Client: What is the target, and where does the binder sit on it?

Consultant: It is the fructose-specific IIA component of the PTS system from Sinobaca. The modelled site combines helices, strands and loops, with hydrophobic patches among charged side chains. Every structure and binding effect here comes from computational prediction, not measurement.

Client: Here is the target sequence: MMQKEKLDLKELMNEHTINLHSRADSKMEVLKEMVSKLESIGSVSDASSFLKDVYAREKEGFTGIGSSIAIPHGKSESVIKNTIMIYRTNQPIEWETLDDLPVRVIILLAVKIEDQNNLHLKMLASIAGSLADEARCERITKVESKQKLIQILEQNEEGEDQ

And the starting minibinder, of 87 residues: MSLLQRFLERFADIAIVLFRFFRDFADRFGEDFSIDDFVDDFTNAFARSMDYDGDDDFDDDDYEDARRYLREQFEKAEKEIEEEKEQ

Folding the sequences together gives this model.
């Protein structure tokens, strides 16, 4: 009956994990900013170690999904709390992407090793569902409210705001 | 070039990025990796996204077609990953 299962992202992201005005102008710079922030809020115990994990994953394949969005990710013992961090940069930055265009929105996934995969898999599948709509991706690059950004990703389309 | 097929293809591209992430982790620990779990969860998420549009045209045949397509994409990605390790 209820479609609004606990497919909410509030446990993984909030106003402290979102920055809509990053001045970073390169992949290296934005990832360092994001990982440093993860450490400062207690989600990651060792920023340097986690950043190396993220870099290693970037070498394995594209994390840019097109429409100006990249989803870099890391999984390591350094992750204390599962977190989705979202930075939007003021300027496009170079990234390996499916459409060979730069990105402006970086969605960094920090995943604990010990967690069961099924729970996180459902949440990540939901994010993929949200990002499949190019119009929604365009809204993400323009949105001015962190709360609206979360609503867009939750696929809650905020029935009042189309 | 249906709108449904276009959404499914983009959804699958994103899903493959996440699939490779989890597959790499499973390799590091030598654990079983369930393509069926990915297919189940991602097909259900895709169907839910189509339901959000209020599109009554998405039926059981569409669901099964999406499921088959996603399985094919995940299996292809896994094969590519294995080839990368052996090359």
């Amino acid at each position: 009956m209820m479609q609004k299962e606990k497919l909410d992202l509030k446990e993984l992201m909030n106003e402290h994990t979102i920055n809509l005005h990053s001045r970073a102008d390169s992949k290296m710079e934005v990832l360092k900013e994001m990982v440093s922030k993860l450490e400062s809020i207690g989600s990651v115990s060792d920023a340097s170690s986690f950043l190396k994990d993220v870099y290693a994953r970037e070498k394995e394949g594209f994390t840019g999904i097109g429409s100006s969005i990249a989803i870099p990710h890391g999984k390591s013992e350094s992750v204390i709390k599962n977190t989705i961090m979202i930075y939007r940069t003021n300027q496009p930055i170079e990234w390996e992407t499916l459409d060979d265009l730069p990105v402006r929105v970086i969605i960094l996934l920090a995943v604990k090793i010990e967690d069961q995969n099924n729970l996180h898999l459902k949440m990540l599948a939901s994010i993929a569902g949200s990002l499949a709509d190019e119009a929604r991706c365009e809204r993400i690059t323009k949105v001015e409210s962190k709360q609206k950004l979360i609503q867009i990703l939750e696929q809650n389309e905020e029935g009042e705001d189309q | 070039m249906s709108l449904l097929q276009r959404f499914l293809e983009r959804f699958a591209d994103i899903a493959i990025v996440l699939f490779r992430f989890f597959r790499d982790f499973a390799d590091r620990f030598g654990e079983d990796f369930s393509i069926d779990d990915f297919v189940d969860d991602f097909t259900n998420a895709f169907a839910r996204s189509m339901d959000y549009d209020g599109d009554d045209d998405f039926d059981d045949d569409d669901y099964e077609d999406a499921r088959r397509y996603l399985r094919e994409q995940f299996e292809k990605a896994e094969k590519e990953i294995e080839e990368e390790k052996e090359q």

The first round mutates this binder with I14Y+F42I. What happens?

Consultant: It ranks far lower. In the parent sequence, meaning the best design so far, I14 on helix 1 nestles against target I65, A128 and L131, while F42 on helix 2 covers target L121 and A125. The variant cannot be placed reliably; tyrosine may be too bulky at position 14.

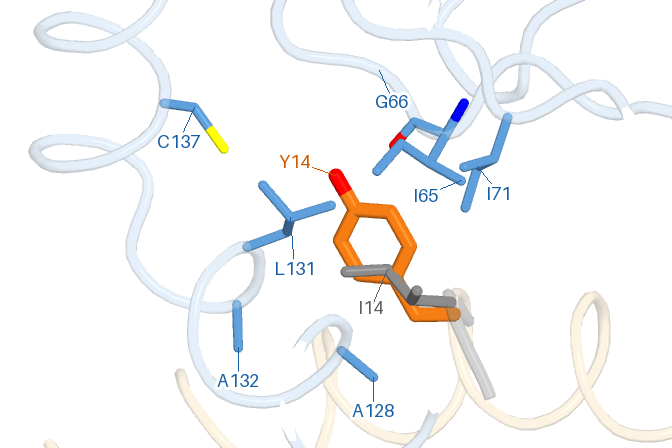
I14Y overlaid near target I65, A128 and L131, with the old side chain gray, the new one orange and target residues blue. These views use one predicted model apiece and draw its polar contacts as dashes; the description keeps to bonds found in a majority of the models.

Client: How about D41L+F42L+S49Y?

Consultant: That is expected to reduce affinity. L41 cannot keep the salt bridge to target K122, L42 loses target L121, and Y49 trades a hydrogen bond with target Q155 for packing against D133. Any of these losses could contribute.

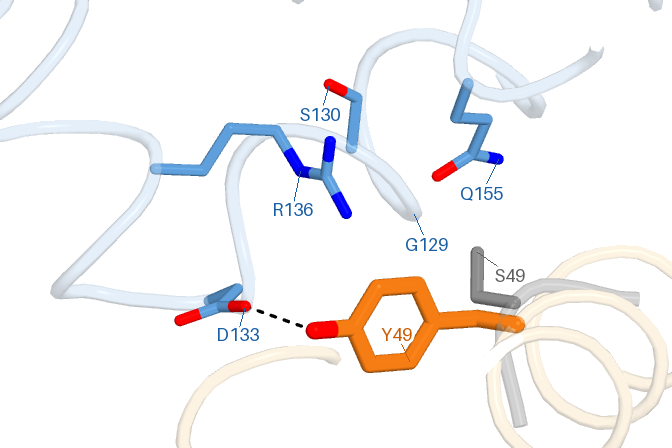
S49Y beside target G129, D133 and Q155.

Client: What does V17T+F22D+D41W do?

Consultant: It is predicted to diminish binding sharply, and no dependable pose emerges. Binder V17 only grazes the target in the parent sequence. The likelier costs are putting a charge where F22 meets target L124 and removing the acid that pairs with target K122.

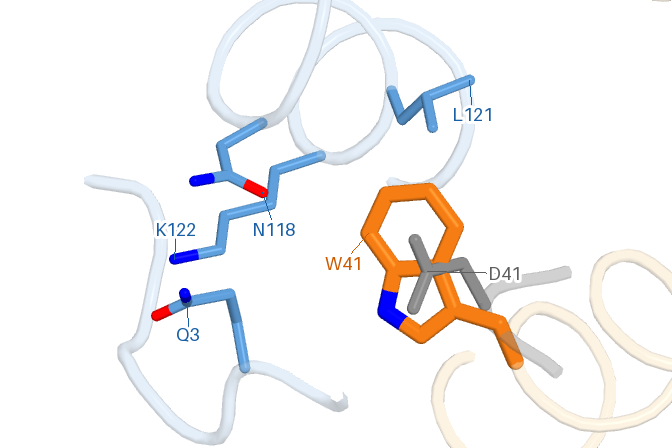
D41W near target L121 and K122.

Client: And D24S+D41L+F42I?

Consultant: This underperforms in silico. The salt bridges from binder D24 and D41 to target R57 and K122 disappear, and the binder sits differently, with L41 and I42 just brushing the surface. Those charge pairs may help orient the helices.

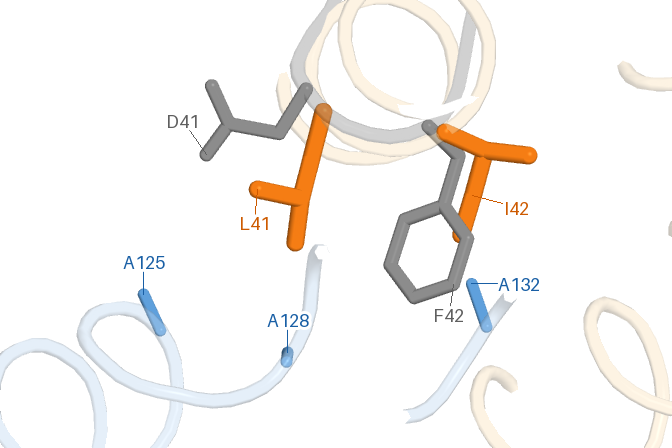
D41L+F42I, superimposed near target A125, A128 and A132.

Client: Where does F29L+D51I rank?

Consultant: Lower than the parent sequence. The ring of binder F29 rests on target I113, which the smaller leucine hardly reaches, and the pose shifts. Binder position 51 has little contact either way, so I suspect the missing ring.

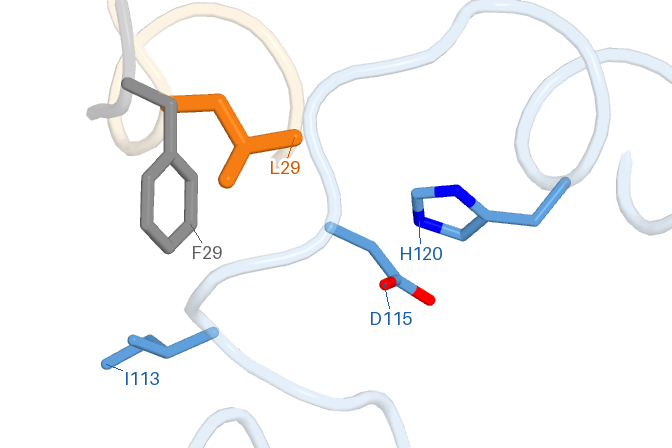
F29L, superimposed near target I113 and H120.

Client: Round six tries F11L+F22N. How does it fare?

Consultant: It is favored by the calculation and becomes the parent sequence. L11 keeps target A128 but releases G129 and A132, while N22 largely lets go of target L124. Elsewhere, binder V17 and L18 gain target I71, and F42 exchanges target L121 for A128. Shedding two rings may let neighboring side chains settle closer.

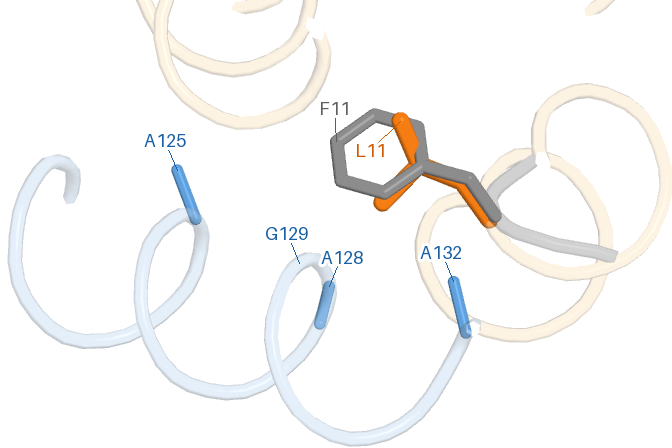
F11L beside target A128, G129 and A132.

Client: What comes of adding R10I+E31S?

Consultant: Predicted binding diminishes greatly. Binder R10 hydrogen-bonds to target S67 and the backbone of L131 and A132, and forms a salt bridge with target E134. Isoleucine's side chain can do none of that, and lies against target T63 and I65 in a different pose. E31S also removes a salt bridge to target K75.

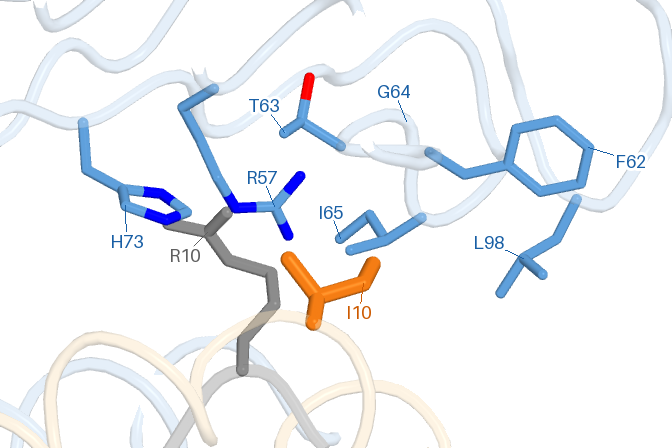
R10I, superimposed near target R57, T63 and I65.

Client: And L11I+I14Y+F42V?

Consultant: The calculation strongly disfavors it and finds no convincing placement. All three positions meet target A128 in the parent sequence. Reshaping one side chain, enlarging another and shrinking the third probably spoils the fit around that small alanine.

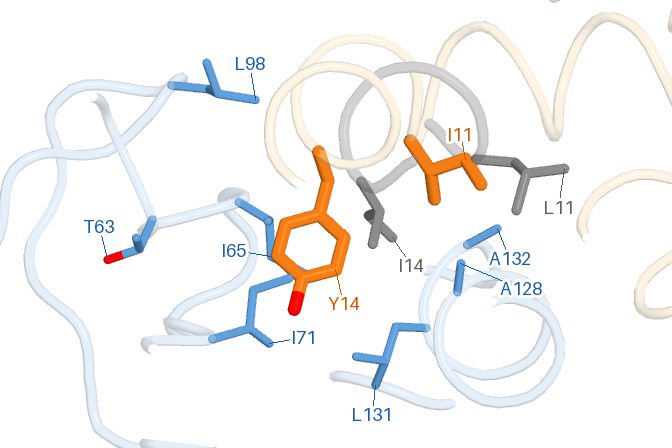
L11I+I14Y overlaid near target I65, A128 and L131.

Client: What about R10M+Y52L?

Consultant: Expected affinity falls steeply, and the pose is uncertain. Binder Y52 only skims target K6 and Q155, so suspicion falls on R10M. Methionine is long and flexible, but lacks arginine's charge and hydrogen-bond donors.

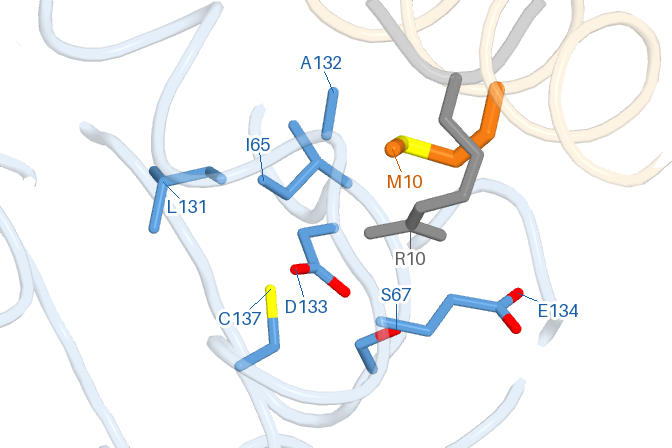
R10M overlaid near target S67, L131 and E134.

Client: Round ten is F7I+F25R+D41E. What is the verdict?

Consultant: It ranks about level, so the parent sequence stays. I7 retains target A132, R25 still lies against target K75 and adds a hydrogen bond to its backbone, and E41 preserves the salt bridge to target K122. Losses elsewhere, including the packing on target I71, may offset any gain.

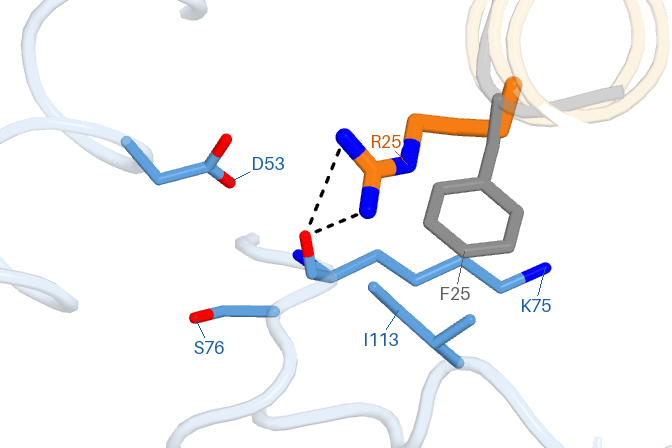
F25R beside target K75 and I113.

Client: How does F7M+I14W compare?

Consultant: It underperforms badly in silico, with no trustworthy pose. In the parent sequence, F7 touches target A132 and D133, and I14 fits among target I65, A128, L131 and A132. Tryptophan, like tyrosine, plausibly overfills the space at position 14.

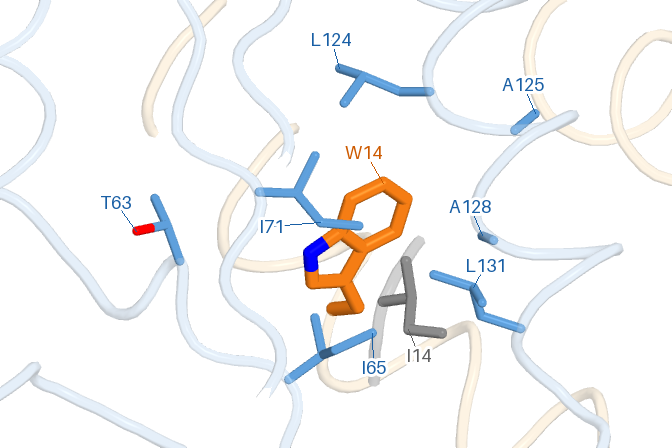
I14W among target I65, I71, A128 and L131.

Client: And F21V+F29I+A45F?

Consultant: That ranks much lower. V21 leaves target H73 and V111 for R57, G61 and F62, while I29 loses target I113. Binder D24 and F25 also lose their partners, target R57 and K75. F45 spreads along the target helix around A125, but that extra packing apparently cannot compensate.

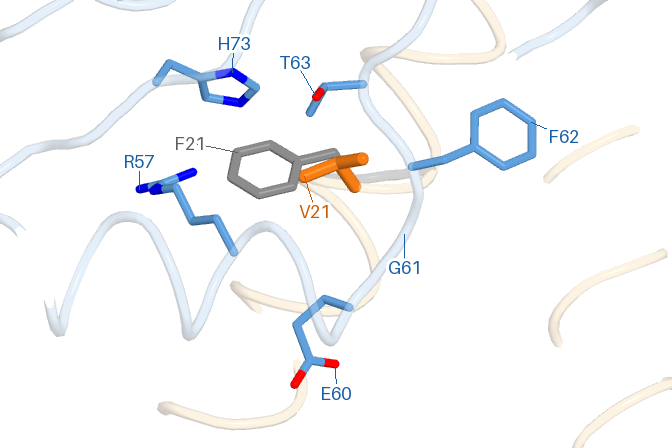
F21V, superimposed near target R57, F62 and H73.

Client: What is predicted for R10L+N22E+E31D?

Consultant: A large drop in binding, with no clear docking position. Leucine cannot reproduce the polar network of binder R10. E22 also brings a charge near target L124, and the shorter D31 might reach target K75 less easily.

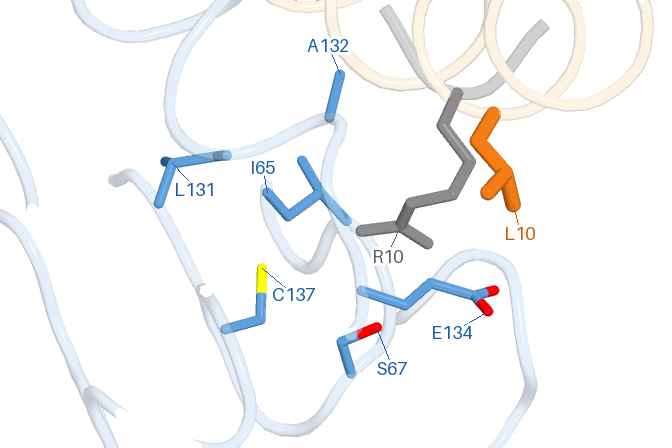
R10L overlaid near target S67, L131 and E134.

Client: How does F21A+Y52E do?

Consultant: It is expected to enhance affinity, and both mutations join the parent sequence. E52 turns a marginal contact into a salt bridge with target K6. A21 touches target R57 and H73, and binder F25 now reaches H73 too, although D24 loses its salt bridge. The new charge pair, the repacking around alanine, or both could be responsible.

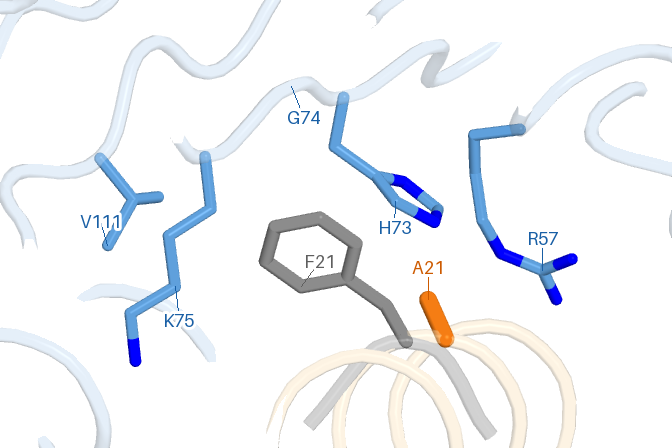
F21A beside target R57, H73 and V111.

Client: From there, what does F7M+F29E+F42M give?

Consultant: A heavily disfavored design, by the calculation. M42 keeps the ring's partners, target L124, A125 and A128, but M7 loses target A132, and E29 gives up target K75 and I113. Binder V17 also loses target I71. Removing the ring at position 29 is a plausible cause, though these contacts don't fully explain so large a drop.

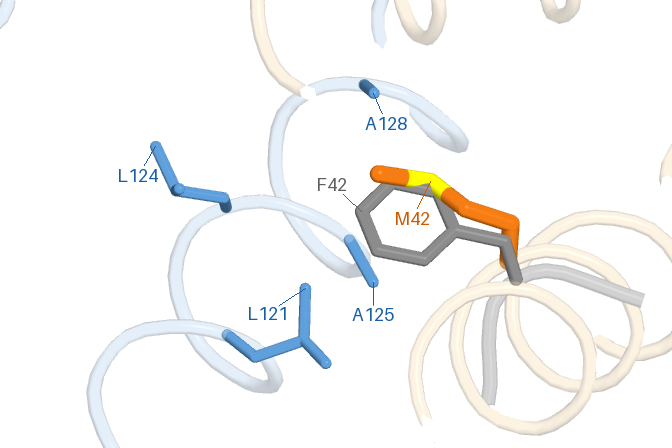
F42M against target L124, A125 and A128.

Client: And F7M+L11M+D53N?

Consultant: This is predicted to boost binding, and all three are carried forward. Binder D53 sits near the like charge of target D133, whereas neutral N53 hydrogen-bonds to target D133 and R136. M11 adds target G129 to A128 and A132, and M7 keeps the ring's contacts. Relieved repulsion is an attractive explanation, but no mutation is tested alone.

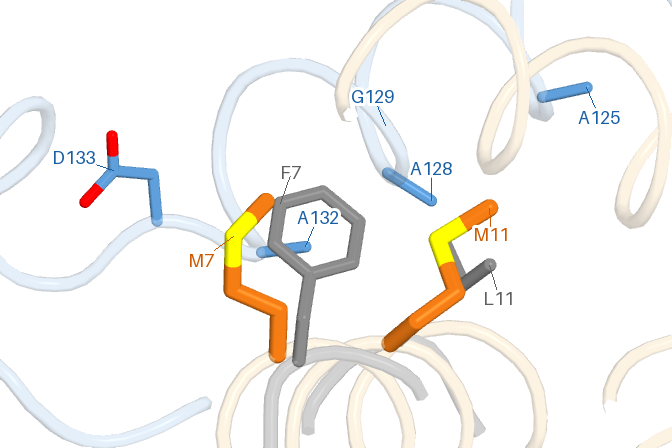
F7M+L11M beside target A128, G129, A132 and D133.

Client: What happens with R6Y+M7Y+F29S?

Consultant: It ranks lower. Y6 replaces a salt bridge to target E134 with a hydrogen bond, Y7 keeps the same partners, and little S29 loses target K75 and I113. Both the missing charge and the missing ring may matter.

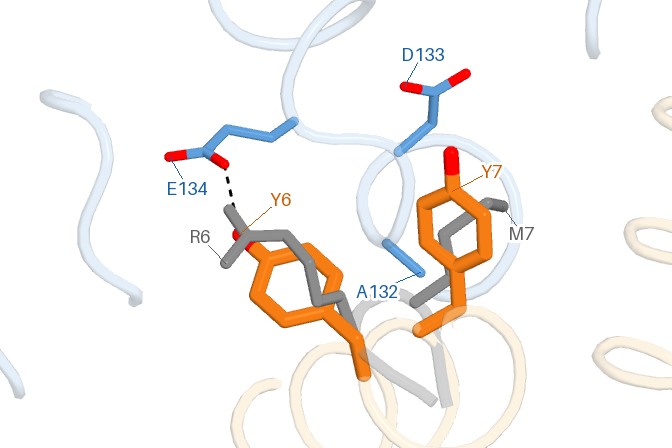
R6Y+M7Y beside target A132, D133 and E134.

Client: How about D13V+F25L+F38L?

Consultant: It is expected to reduce affinity substantially. Binder F25 spans target R57, H73, G74 and K75, whereas L25 meets target L121 instead. V13 scarcely reaches target L98, which D13 packs against, and L38 stays on target L121. Uncovering the patch under F25 seems the likeliest cost.

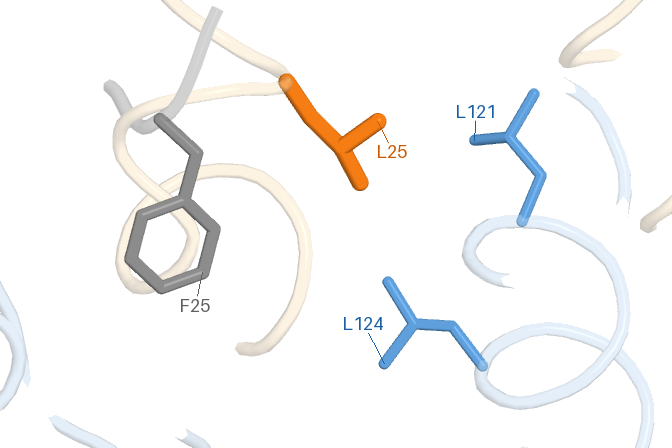
F25L, superimposed near target L121 and L124.

Client: Which design comes out best overall?

Consultant: The one from round sixteen, which far outperforms the start in silico and has a confidently predicted interface. It carries F7M+F11M+F21A+F22N+Y52E+D53N.

Its sequence is: MSLLQRMLERMADIAIVLFRANRDFADRFGEDFSIDDFVDDFTNAFARSMDENGDDDFDDDDYEDARRYLREQFEKAEKEIEEEKEQ

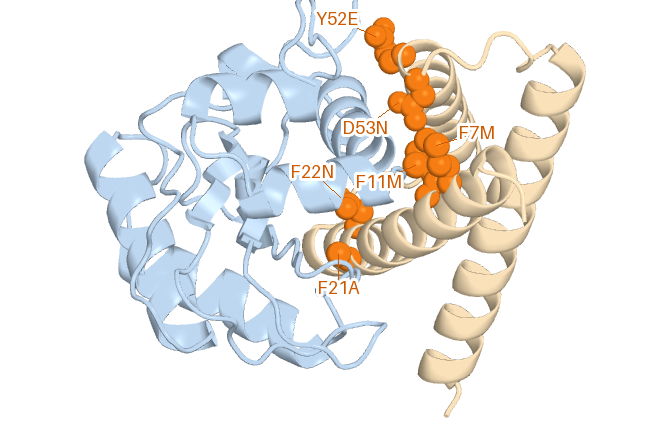
The final complex, with the target pale blue, the binder pale orange and side chains that differ from the start as orange spheres.

Client: So what does this target want from a binder?

Consultant: The mutations come in groups, so lessons about single positions are inferences. On binder helix 1, the predictions favor arginine at 10 for hydrogen bonds to target S67 and nearby backbone, and a compact isoleucine at 14 among target I65, A128 and L131. They favor phenylalanine at 25 and 29, over target H73 to K75 and I113, although arginine at 25 appears tolerated. Rings seem dispensable at binder positions 7, 11, 21 and 22, where two methionines, an alanine and an asparagine serve.

On helix 2, they favor an acid at 41 facing target K122, phenylalanine at 42 against target L124, A125 and A128, and a neutral hydrogen-bonding residue at 53 beside target D133 and R136. Glutamate suits 52, though in the final model it rests on target Q155 rather than pairing with K6.

The calculations disfavor designs with a hydrophobic residue at 10, a large aromatic at 14, a smaller replacement at 29 or 42, or no acid at 41.